The binder covered a mostly helical face of a DUF3303 domain-containing protein from Chloroflexota. One helix supplied most of that surface, with charged side chains toward either end and small or greasy ones between them, and tyrosines from later in the chain lay alongside. The binder was a nanobody of 117 residues, numbered here sequentially along its chain rather than by an antibody scheme. None of these binders was made or tested; every structure and binding effect is a prediction.

Target sequence: MPKYFMTWEVDPTRVPIDLKERSALWSGMMEMIKQQMKDGTTTEWGSFVGEAKGYSIGEQSEKELVKTLQQYYPYVTFEVHRVMTVDEMVEVIKSLGE

Starting nanobody: QVQLVESGGGLVQSGDSLRLSCTASGRDFSPPTMGWYRQAPGKRRELVADINYLGRTNYADSVKGRFTISRDNTKDTVYLQMNSLKPEDTAVYYCNADDFLGGLDYWGKGTQVTVSS

Structure prediction before any mutation:
Amino acid sequence: MPKYFMTWEVDPTRVPIDLKERSALWSGMMEMIKQQMKDGTTTEWGSFVGEAKGYSIGEQSEKELVKTLQQYYPYVTFEVHRVMTVDEMVEVIKSLGE
Amino acid sequence: QVQLVESGGGLVQSGDSLRLSCTASGRDFSPPTMGWYRQAPGKRRELVADINYLGRTNYADSVKGRFTISRDNTKDTVYLQMNSLKPEDTAVYYCNADDFLGGLDYWGKGTQVTVSS
Repeated sequence: MPKYFMTWEVDPTRVPIDLKERSALWSGMMEMIKQQMKDGTTTEWGSFVGEAKGYSIGEQSEKELVKTLQQYYPYVTFEVHRVMTVDEMVEVIKSLGE
Repeated sequence: QVQLVESGGGLVQSGDSLRLSCTASGRDFSPPTMGWYRQAPGKRRELVADINYLGRTNYADSVKGRFTISRDNTKDTVYLQMNSLKPEDTAVYYCNADDFLGGLDYWGKGTQVTVSS
């Protein structure tokens, strides 16, 4: 399963000024993240203290990742990095000796 | 004070459609999750569908492909479009607003849906 490192950032132009609406938005996002962690598609998630941004690490197919990220549209933007594991890098290095 | 006001129930024939709606009243309340549960006589209340503020949905297996939930966050209103109704869909349908983090549960009084064969 492909592994990703991502950063996420809240779009401040989309955050409701009203406290009740903002709380509903945050609660909805936290529920979704907890479910992703429960089903294993997100293995780590963090919010940088004092910032409206953070990171996540997870494993999904590219198609399923895009669907997952669209659930946060238009409130959150992502920078997405497909990563290779140490084992995957070892296989690449071995092929160079052929 | 939060109140949930349901509408759209009724008596229909098998294969017909109905649209339920539910509005959360109160300018200071914006529910994180809204949804529909149903209870037939002699059965437990079961989830039909829910939808969160961001539009993420869950459906009971028995209604997938036939029912569609949606919400209008500007009106704090949730809708349930029920297509291809079957006699087994007969139940009282309850609107629910649930605050995942706050542990608060609000329920409507229910609306009867009856599907004749």

In the starting model, the binder's CDR1 lay along the helix: the backbone of D28 hydrogen-bonded to target K20, S30 rested against target K20 and E21, P32 covered target A24 and S27, and T33 hydrogen-bonded to target E31. From CDR2, Y53 lay on target A24 and L25, R56 leaned on target M32, and L54 sat in a hydrophobic patch formed by target L25, G28, M29, M32, Y72 and Y75. From CDR3, F100 lay against target E31 and K34, and L101 against target S27. Every swap below was in the binder, and each mutant was built on and compared with the best design up to that point, the working design.

## Mutant 1: positions 32, 53, 99 and 100

Introduced together, P32→A, Y53→F, D99→F and F100→Y compromised the predicted affinity. The model no longer placed the binder with confidence, so there were no new contacts to read. The swaps trimmed the ring over target A24 and S27, removed a hydroxyl near target L25, added one near target E31, and put an aromatic where an aspartate had made no steady contact. Any of them could have been responsible.

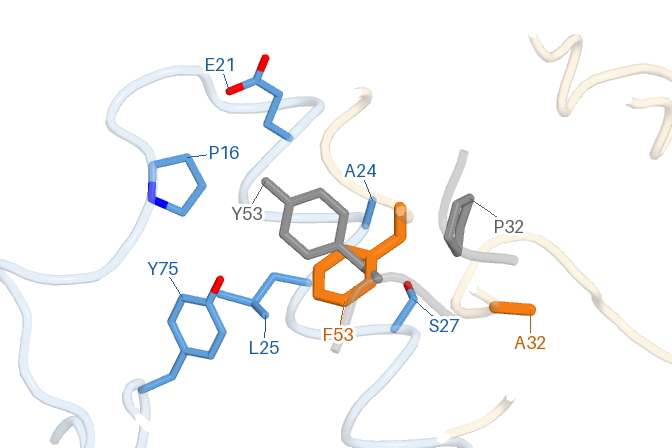
Y53→F and P32→A near target E21, A24, L25 and S27, with old side chains in gray, new ones in orange and target residues in blue. Throughout, dashed lines are the polar contacts of just the one model drawn; the text follows the consensus of the predictions, so the two can differ.

## Mutant 2: positions 53, 99, 100 and 101

With Y53→F, D99→L, F100→M and L101→I in place, the binder was predicted to hold the target more loosely. Again no reliable pose emerged. The CDR3 side chains that had met target S27, E31 and K34 stayed hydrophobic but changed shape. Like the first mutant, this one lost both the Y53 hydroxyl and the D99 carboxylate, though neither loss was isolated.

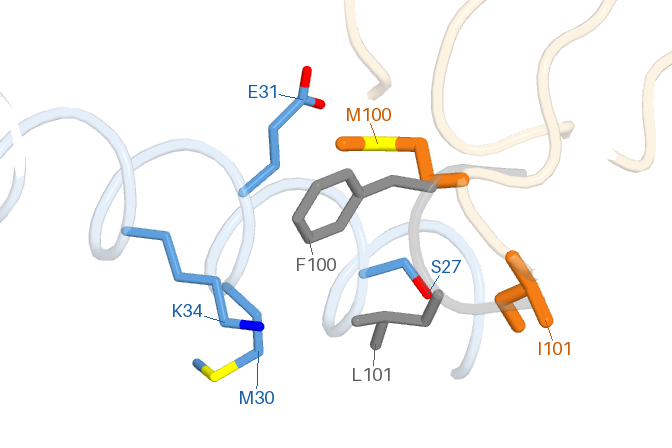
L101→I and F100→M, laid onto the earlier design's pose beside target S27, M30, E31 and K34.

## Mutant 3: position 99

For D99→N alone, the computed consequence for complex formation was a loss. Binder D99 had no steady partner on the target, yet replacing it with a neutral amide of nearly the same shape left the docking uncertain. The contacts did not explain this. The carboxylate may have helped to shape CDR3, which would also fit the two earlier mutants that lacked it.

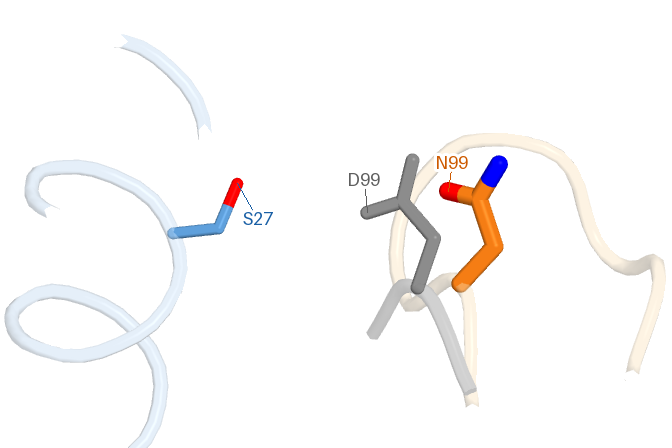
D99→N, laid onto the earlier design's pose near target S27.

## Mutant 4: position 30

Introduced into CDR1, S30→N gave a lower predicted affinity. The serine had fitted against target K20 and E21, and the asparagine mutant had no dependable pose. An amide can in principle hydrogen-bond to either residue, so its extra bulk seemed a likelier problem than its polarity.

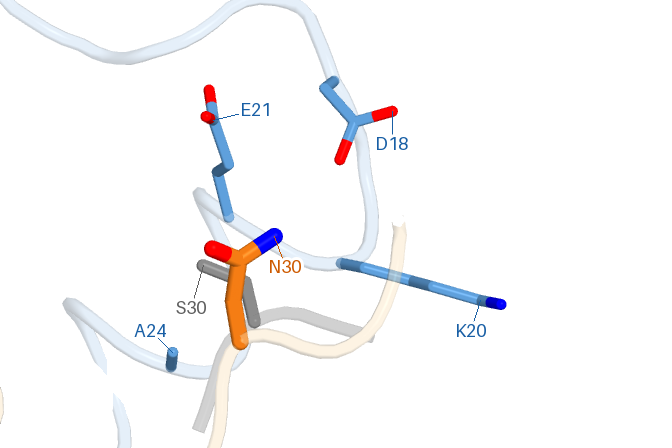
S30→N beside target D18, K20, E21 and A24.

## Mutant 5: position 56

Once R56→N was adopted, the binder was predicted to grip the target more tightly. The arginine had only leaned on target M32, whereas the asparagine lay against target Q71 and hydrogen-bonded to its backbone. A short amide probably suited this edge because it could make a directed bond without pinning down a long, flexible chain. Elsewhere, binder F100 picked up target M30, while binder L54 lost touch with target Y72. This became the working design.

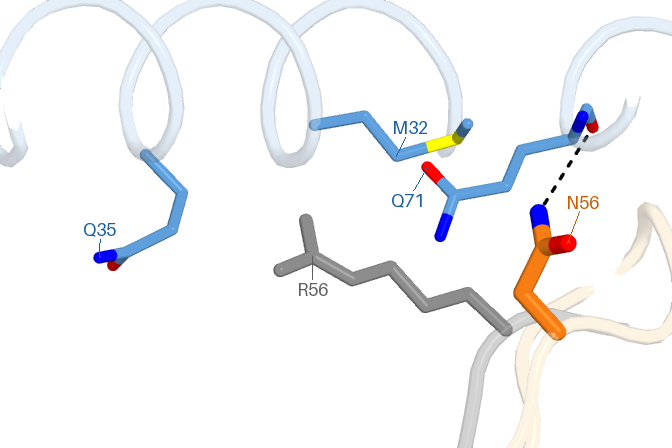
R56→N with target M32, Q35 and Q71.

## Mutant 6: position 30

The modelled consequence of S30→K was a large loss. In the working design the serine sat against target K20, and with lysine there the binder could not be confidently docked. As with asparagine, size may have mattered, now compounded by a positive charge next to the target's own lysine.

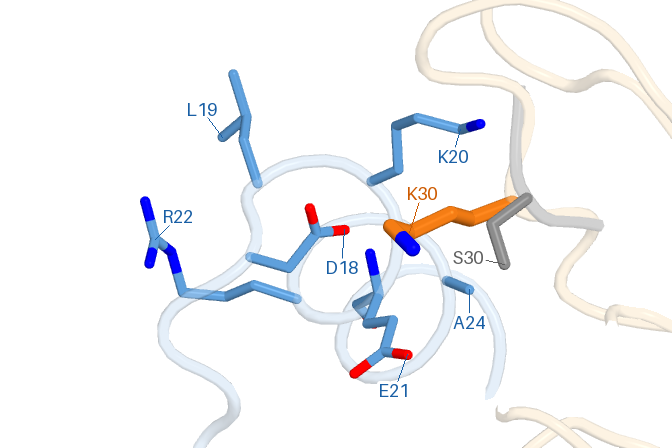
S30→K, laid onto the earlier design's pose among target D18, K20, E21 and R22.

## Mutant 7: position 52

Placed in CDR2, N52→M severely compromised the predicted affinity. The asparagine had only grazed target G28 and M32, and a methionine might have seemed a natural partner for that greasy surface, but no trustworthy pose resulted. Light contact evidently need not mean spare room; a longer side chain may have crowded the approach of the loop.

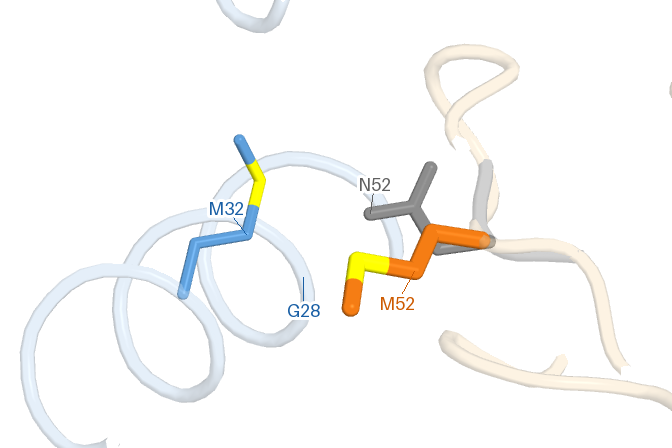
N52→M, laid onto the earlier design's pose near target G28 and M32.

## Mutant 8: positions 29, 31, 54 and 100

Carrying F29→W, P31→L, L54→R and F100→Y, the binder was expected to bind far more loosely. Its placement became uncertain. Binder F29 and P31 had merely brushed target K20 and A24, and F100 had lain along target M30, E31 and K34. The obvious suspect was the arginine, which brought a charge to the hydrophobic patch around target L25 and M29, but this mutant could not establish that.

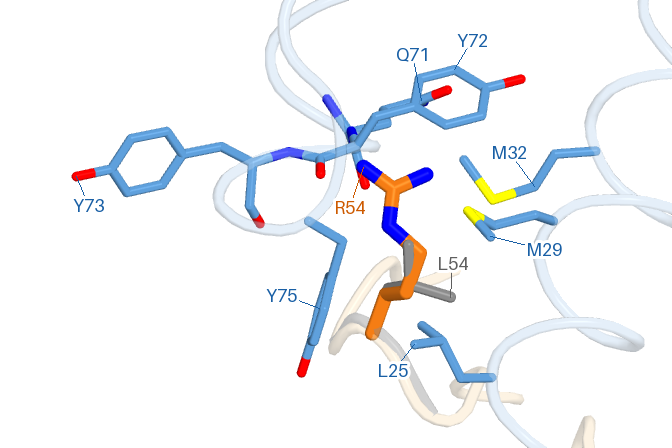
L54→R, laid onto the earlier design's pose among target L25, M29, M32, Y72 and Y75.

## Mutant 9: position 54

For L54→F by itself, the computed consequence was a large loss. The leucine had nestled among target L25, G28, M29, M32 and Y75, and the phenylalanine mutant found no convincing pose. Since both residues are hydrophobic, the patch appeared to select for shape too, favoring a compact branched side chain over a broad, flat ring.

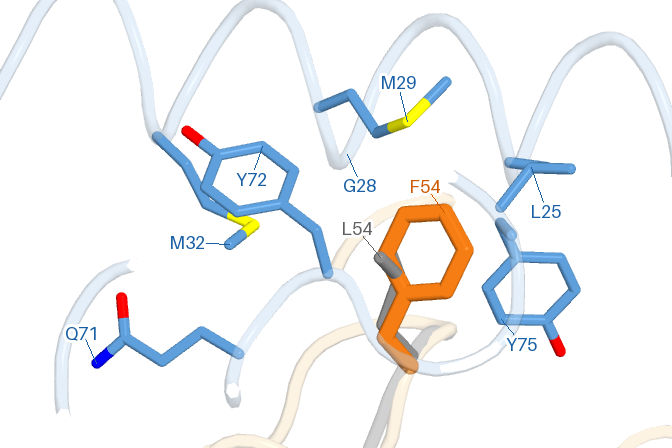
L54→F, laid onto the earlier design's pose among target L25, G28, M29, M32 and Y75.

## Mutant 10: position 53

Introduced next door, Y53→W gave a much poorer predicted affinity. In the working design the tyrosine stretched across target P16, E21, A24 and L25, while the tryptophan mutant could not be placed reliably. The indole is wider and lacks the terminal hydroxyl, and either difference could have spoiled the fit. The earlier phenylalanine mutants also lacked that hydroxyl, although they carried other swaps.

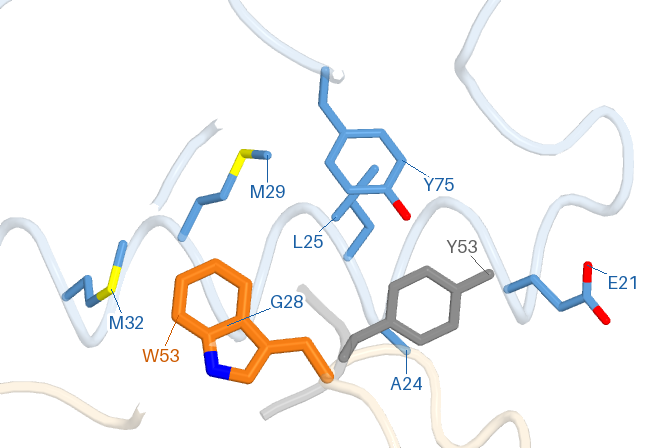
Y53→W beside target E21, A24, L25 and Y75.

## Mutant 11: positions 32, 98, 101 and 102

Once P32→S, D98→E, L101→I and G102→L were adopted, the binder was predicted to bind far more tightly. In the working design P32 had rested on target S27, and the serine reached target A24 as well. Binder L101 had by then only skimmed target S27, whereas the isoleucine settled on both S27 and M30, a plausible match of branched hydrocarbon to methionine. Binder E98 gave up the aspartate's faint contact with target E31, and L102 just brushed target S23, where glycine had made no steady contact.

Unchanged residues shifted too. Binder Y53 gained a hydrogen bond to target E21 and binder D99 gained one to target S27, while binder T33 lost its bond to target E31. This suggested that the loops had reseated as a whole, and no single swap could take the credit. All four were carried into the new working design.

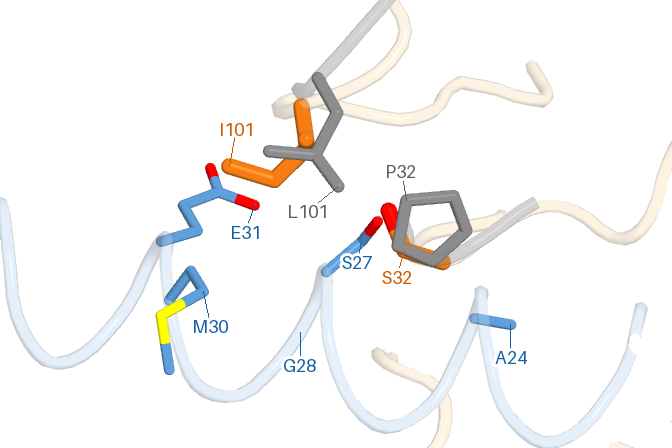
P32→S and L101→I with target A24, S27, M30 and E31.

## Mutant 12: positions 30, 31, 54 and 102

The predicted consequence of combining S30→Q, P31→S, L54→Q and L102→M was a large loss. No secure pose remained. Binder P31 and L102 had been marginal contacts, and S30 had lain against target K20. L54, once more touching target Y72, had filled the hydrophobic patch, where a polar amide would probably be costly to bury. The four effects could not be separated here.

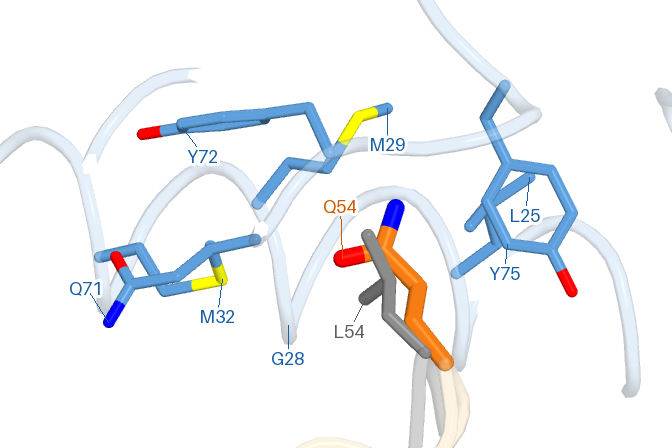
L54→Q, laid onto the earlier design's pose among target L25, M29, M32, Y72 and Y75.

## Mutant 13: position 30

Introduced on its own, S30→Q lowered the predicted affinity. This time the binder stayed docked: the glutamine kept the contact with target K20 and added target A24, and binder T33 regained its hydrogen bond to target E31. Those gains did not explain the decline, though every residue tried here was larger than serine and fared worse. The drop was smaller than in the previous mutant, so the other swaps there had probably added to the damage.

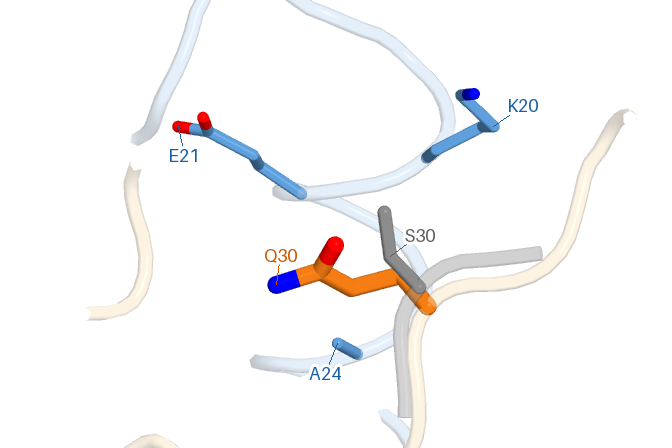
S30→Q beside target K20, E21 and A24.

## Mutant 14: position 32

With S32→F, the binder was modelled as binding much more loosely. The serine had sat close against target A24 and S27, and the phenylalanine left the complex without a well-defined pose. Small target side chains let the loop come very near the helix here, probably too near to admit an aromatic ring.

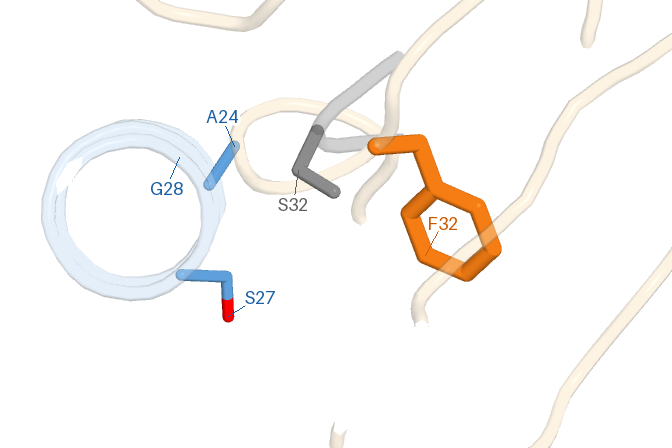
S32→F, laid onto the earlier design's pose against target A24, S27 and G28.

## Mutant 15: position 54

For L54→D, the expected consequence was a large loss. Aspartate branches much as leucine does, but it offered a carboxylate to the methionines, leucine and tyrosine rings of the target's patch, and the model could not settle on a pose. Stripping water from a charge with no counter-charge nearby is expensive. Taken with the phenylalanine result, this suggested that the site needed both leucine's shape and its hydrophobicity.

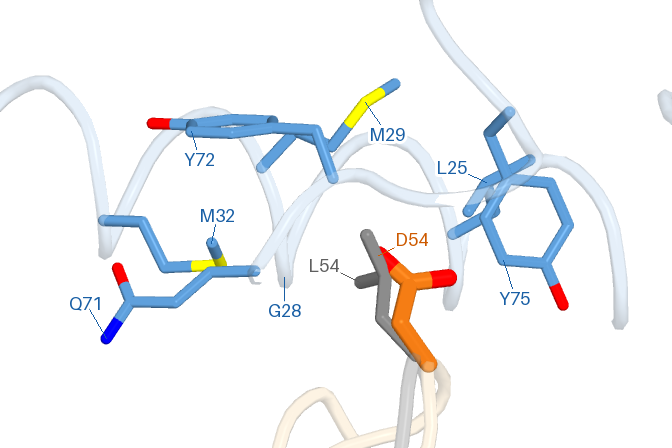
L54→D, laid onto the earlier design's pose among target L25, M29, M32, Y72 and Y75.

## Mutant 16: position 32

Introduced into the working design, S32→Q sharply reduced the computed affinity. The serine's close fit on target A24 and S27 gave way to uncertain docking. Glutamine is polar and flexible, yet it fared much like phenylalanine, which pointed to size as the limit. Both residues that had docked well here, proline and serine, were compact.

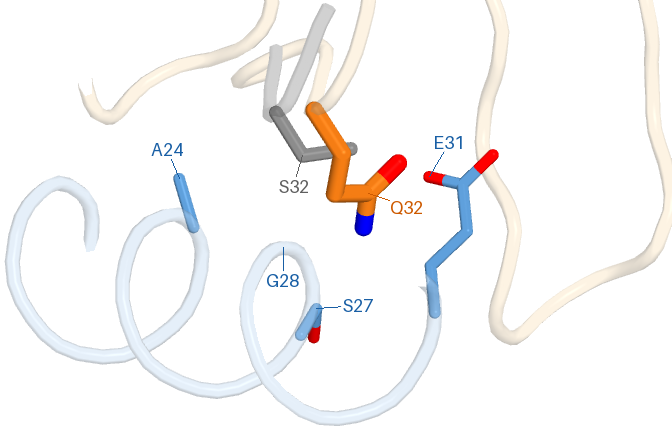
S32→Q, laid onto the earlier design's pose near target A24, S27, G28 and E31.

## Mutant 17: position 56

Once N56→P was in place, the binder was predicted to bind more loosely. The proline touched target M32 and Q71, but it had no donor to replace the asparagine's hydrogen bond to the Q71 backbone. Binder N52 moved onto target G28 and bonded to its backbone, and binder T33 bonded to target E31, while binder Y53 lost both its hydrogen bond and its packing with target E21. The new bonds apparently did not repay the lost ones. Arginine and proline both missed the Q71 backbone, and each ranked below asparagine.

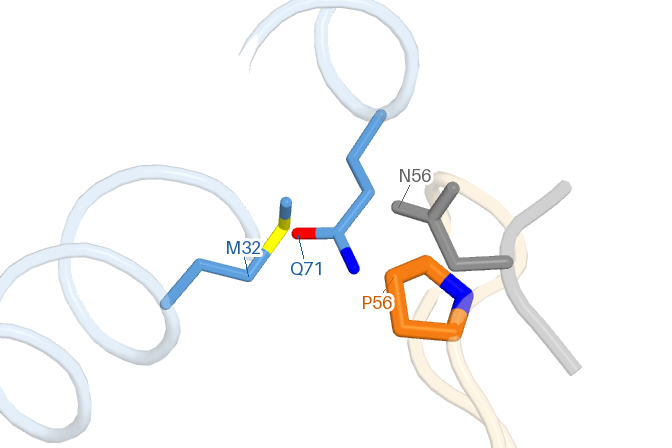
N56→P with target M32 and Q71.

## Mutant 18: position 52

The modelled consequence of N52→F was a large loss. The asparagine had only grazed target M32, whereas the ring lay against target E31, M32 and Q35. Its neighbors paid for that: binder Y53 lost its bond to target E21, L54 came off target G28, and N56 lost its bond to the target's Q71 backbone and took up contact with M32. The ring seemed to have levered CDR2 out of its seat, in keeping with the crowding suspected for methionine.

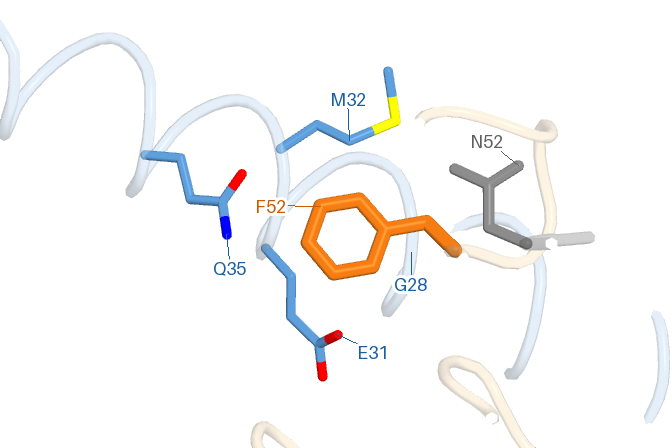
N52→F with target G28, E31, M32 and Q35.

## Mutant 19: position 100

Introduced into CDR3, F100→S improved the predicted affinity. The phenylalanine had lain on target E31 and K34, a charged surface to which it could offer no side-chain hydrogen bond. The serine gave up K34 but stayed against E31 and bonded to it through both its hydroxyl and its backbone. Binder S32 also gained a hydrogen bond to that glutamate, and binder I101 closed against it. Binder D99 ended up near the like charge of target E31, a cost that the new bonds apparently outweighed. The swap was kept.

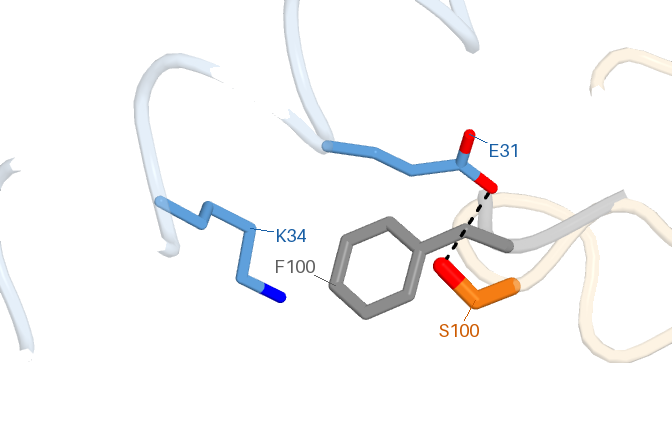
F100→S beside target E31 and K34.

## The final design

That last mutant was the best of the run, with a confidently modelled interface and a predicted affinity far better than the start. It carried P32→S, R56→N, D98→E, F100→S, L101→I and G102→L.

Final nanobody: QVQLVESGGGLVQSGDSLRLSCTASGRDFSPSTMGWYRQAPGKRRELVADINYLGNTNYADSVKGRFTISRDNTKDTVYLQMNSLKPEDTAVYYCNAEDSILGLDYWGKGTQVTVSS

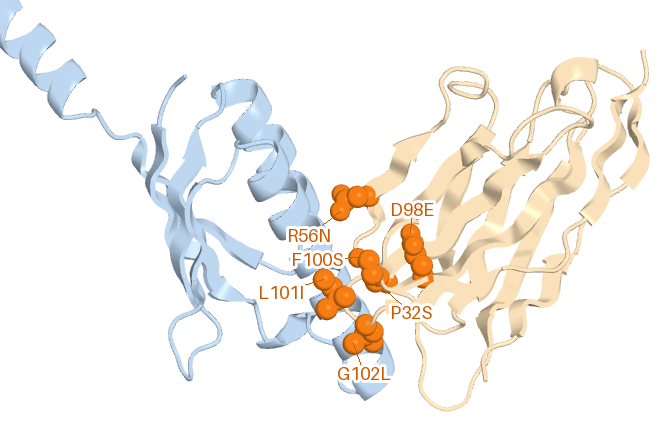
The whole final complex, with the target in pale blue, the binder in pale orange and the side chains that differ from the start as orange spheres.

## What this target wants

The predictions favored a hydrophobic anchor with well-placed hydrogen bonds around it. The anchor was leucine at binder position 54, seated among target L25, G28, M29, M32, Y72 and Y75. Beside it, tyrosine 53 covered target A24 and L25 and bonded to target E21, and asparagine 56 reached the backbone of target Q71. Target E31 was best met by small hydroxyl donors, the serines at binder positions 32 and 100. Aspartate 99 bonded to target S27 and was worth keeping despite its nearness to E31. Isoleucine 101 lay over target S27, M30 and E31, though its contribution, like those of E98 and L102, was never isolated.

The models argued against a ring or a charge at binder position 54, tryptophan at 53, proline at 56, and bulky hydrophobic residues in place of N52. They also favored keeping positions 30 and 32 small, where CDR1 ran close to target K20, A24 and S27. On this surface, extra contact from a larger side chain was not enough to improve predicted binding, and it did most harm when it displaced the anchor's neighbors from their hydrogen bonds.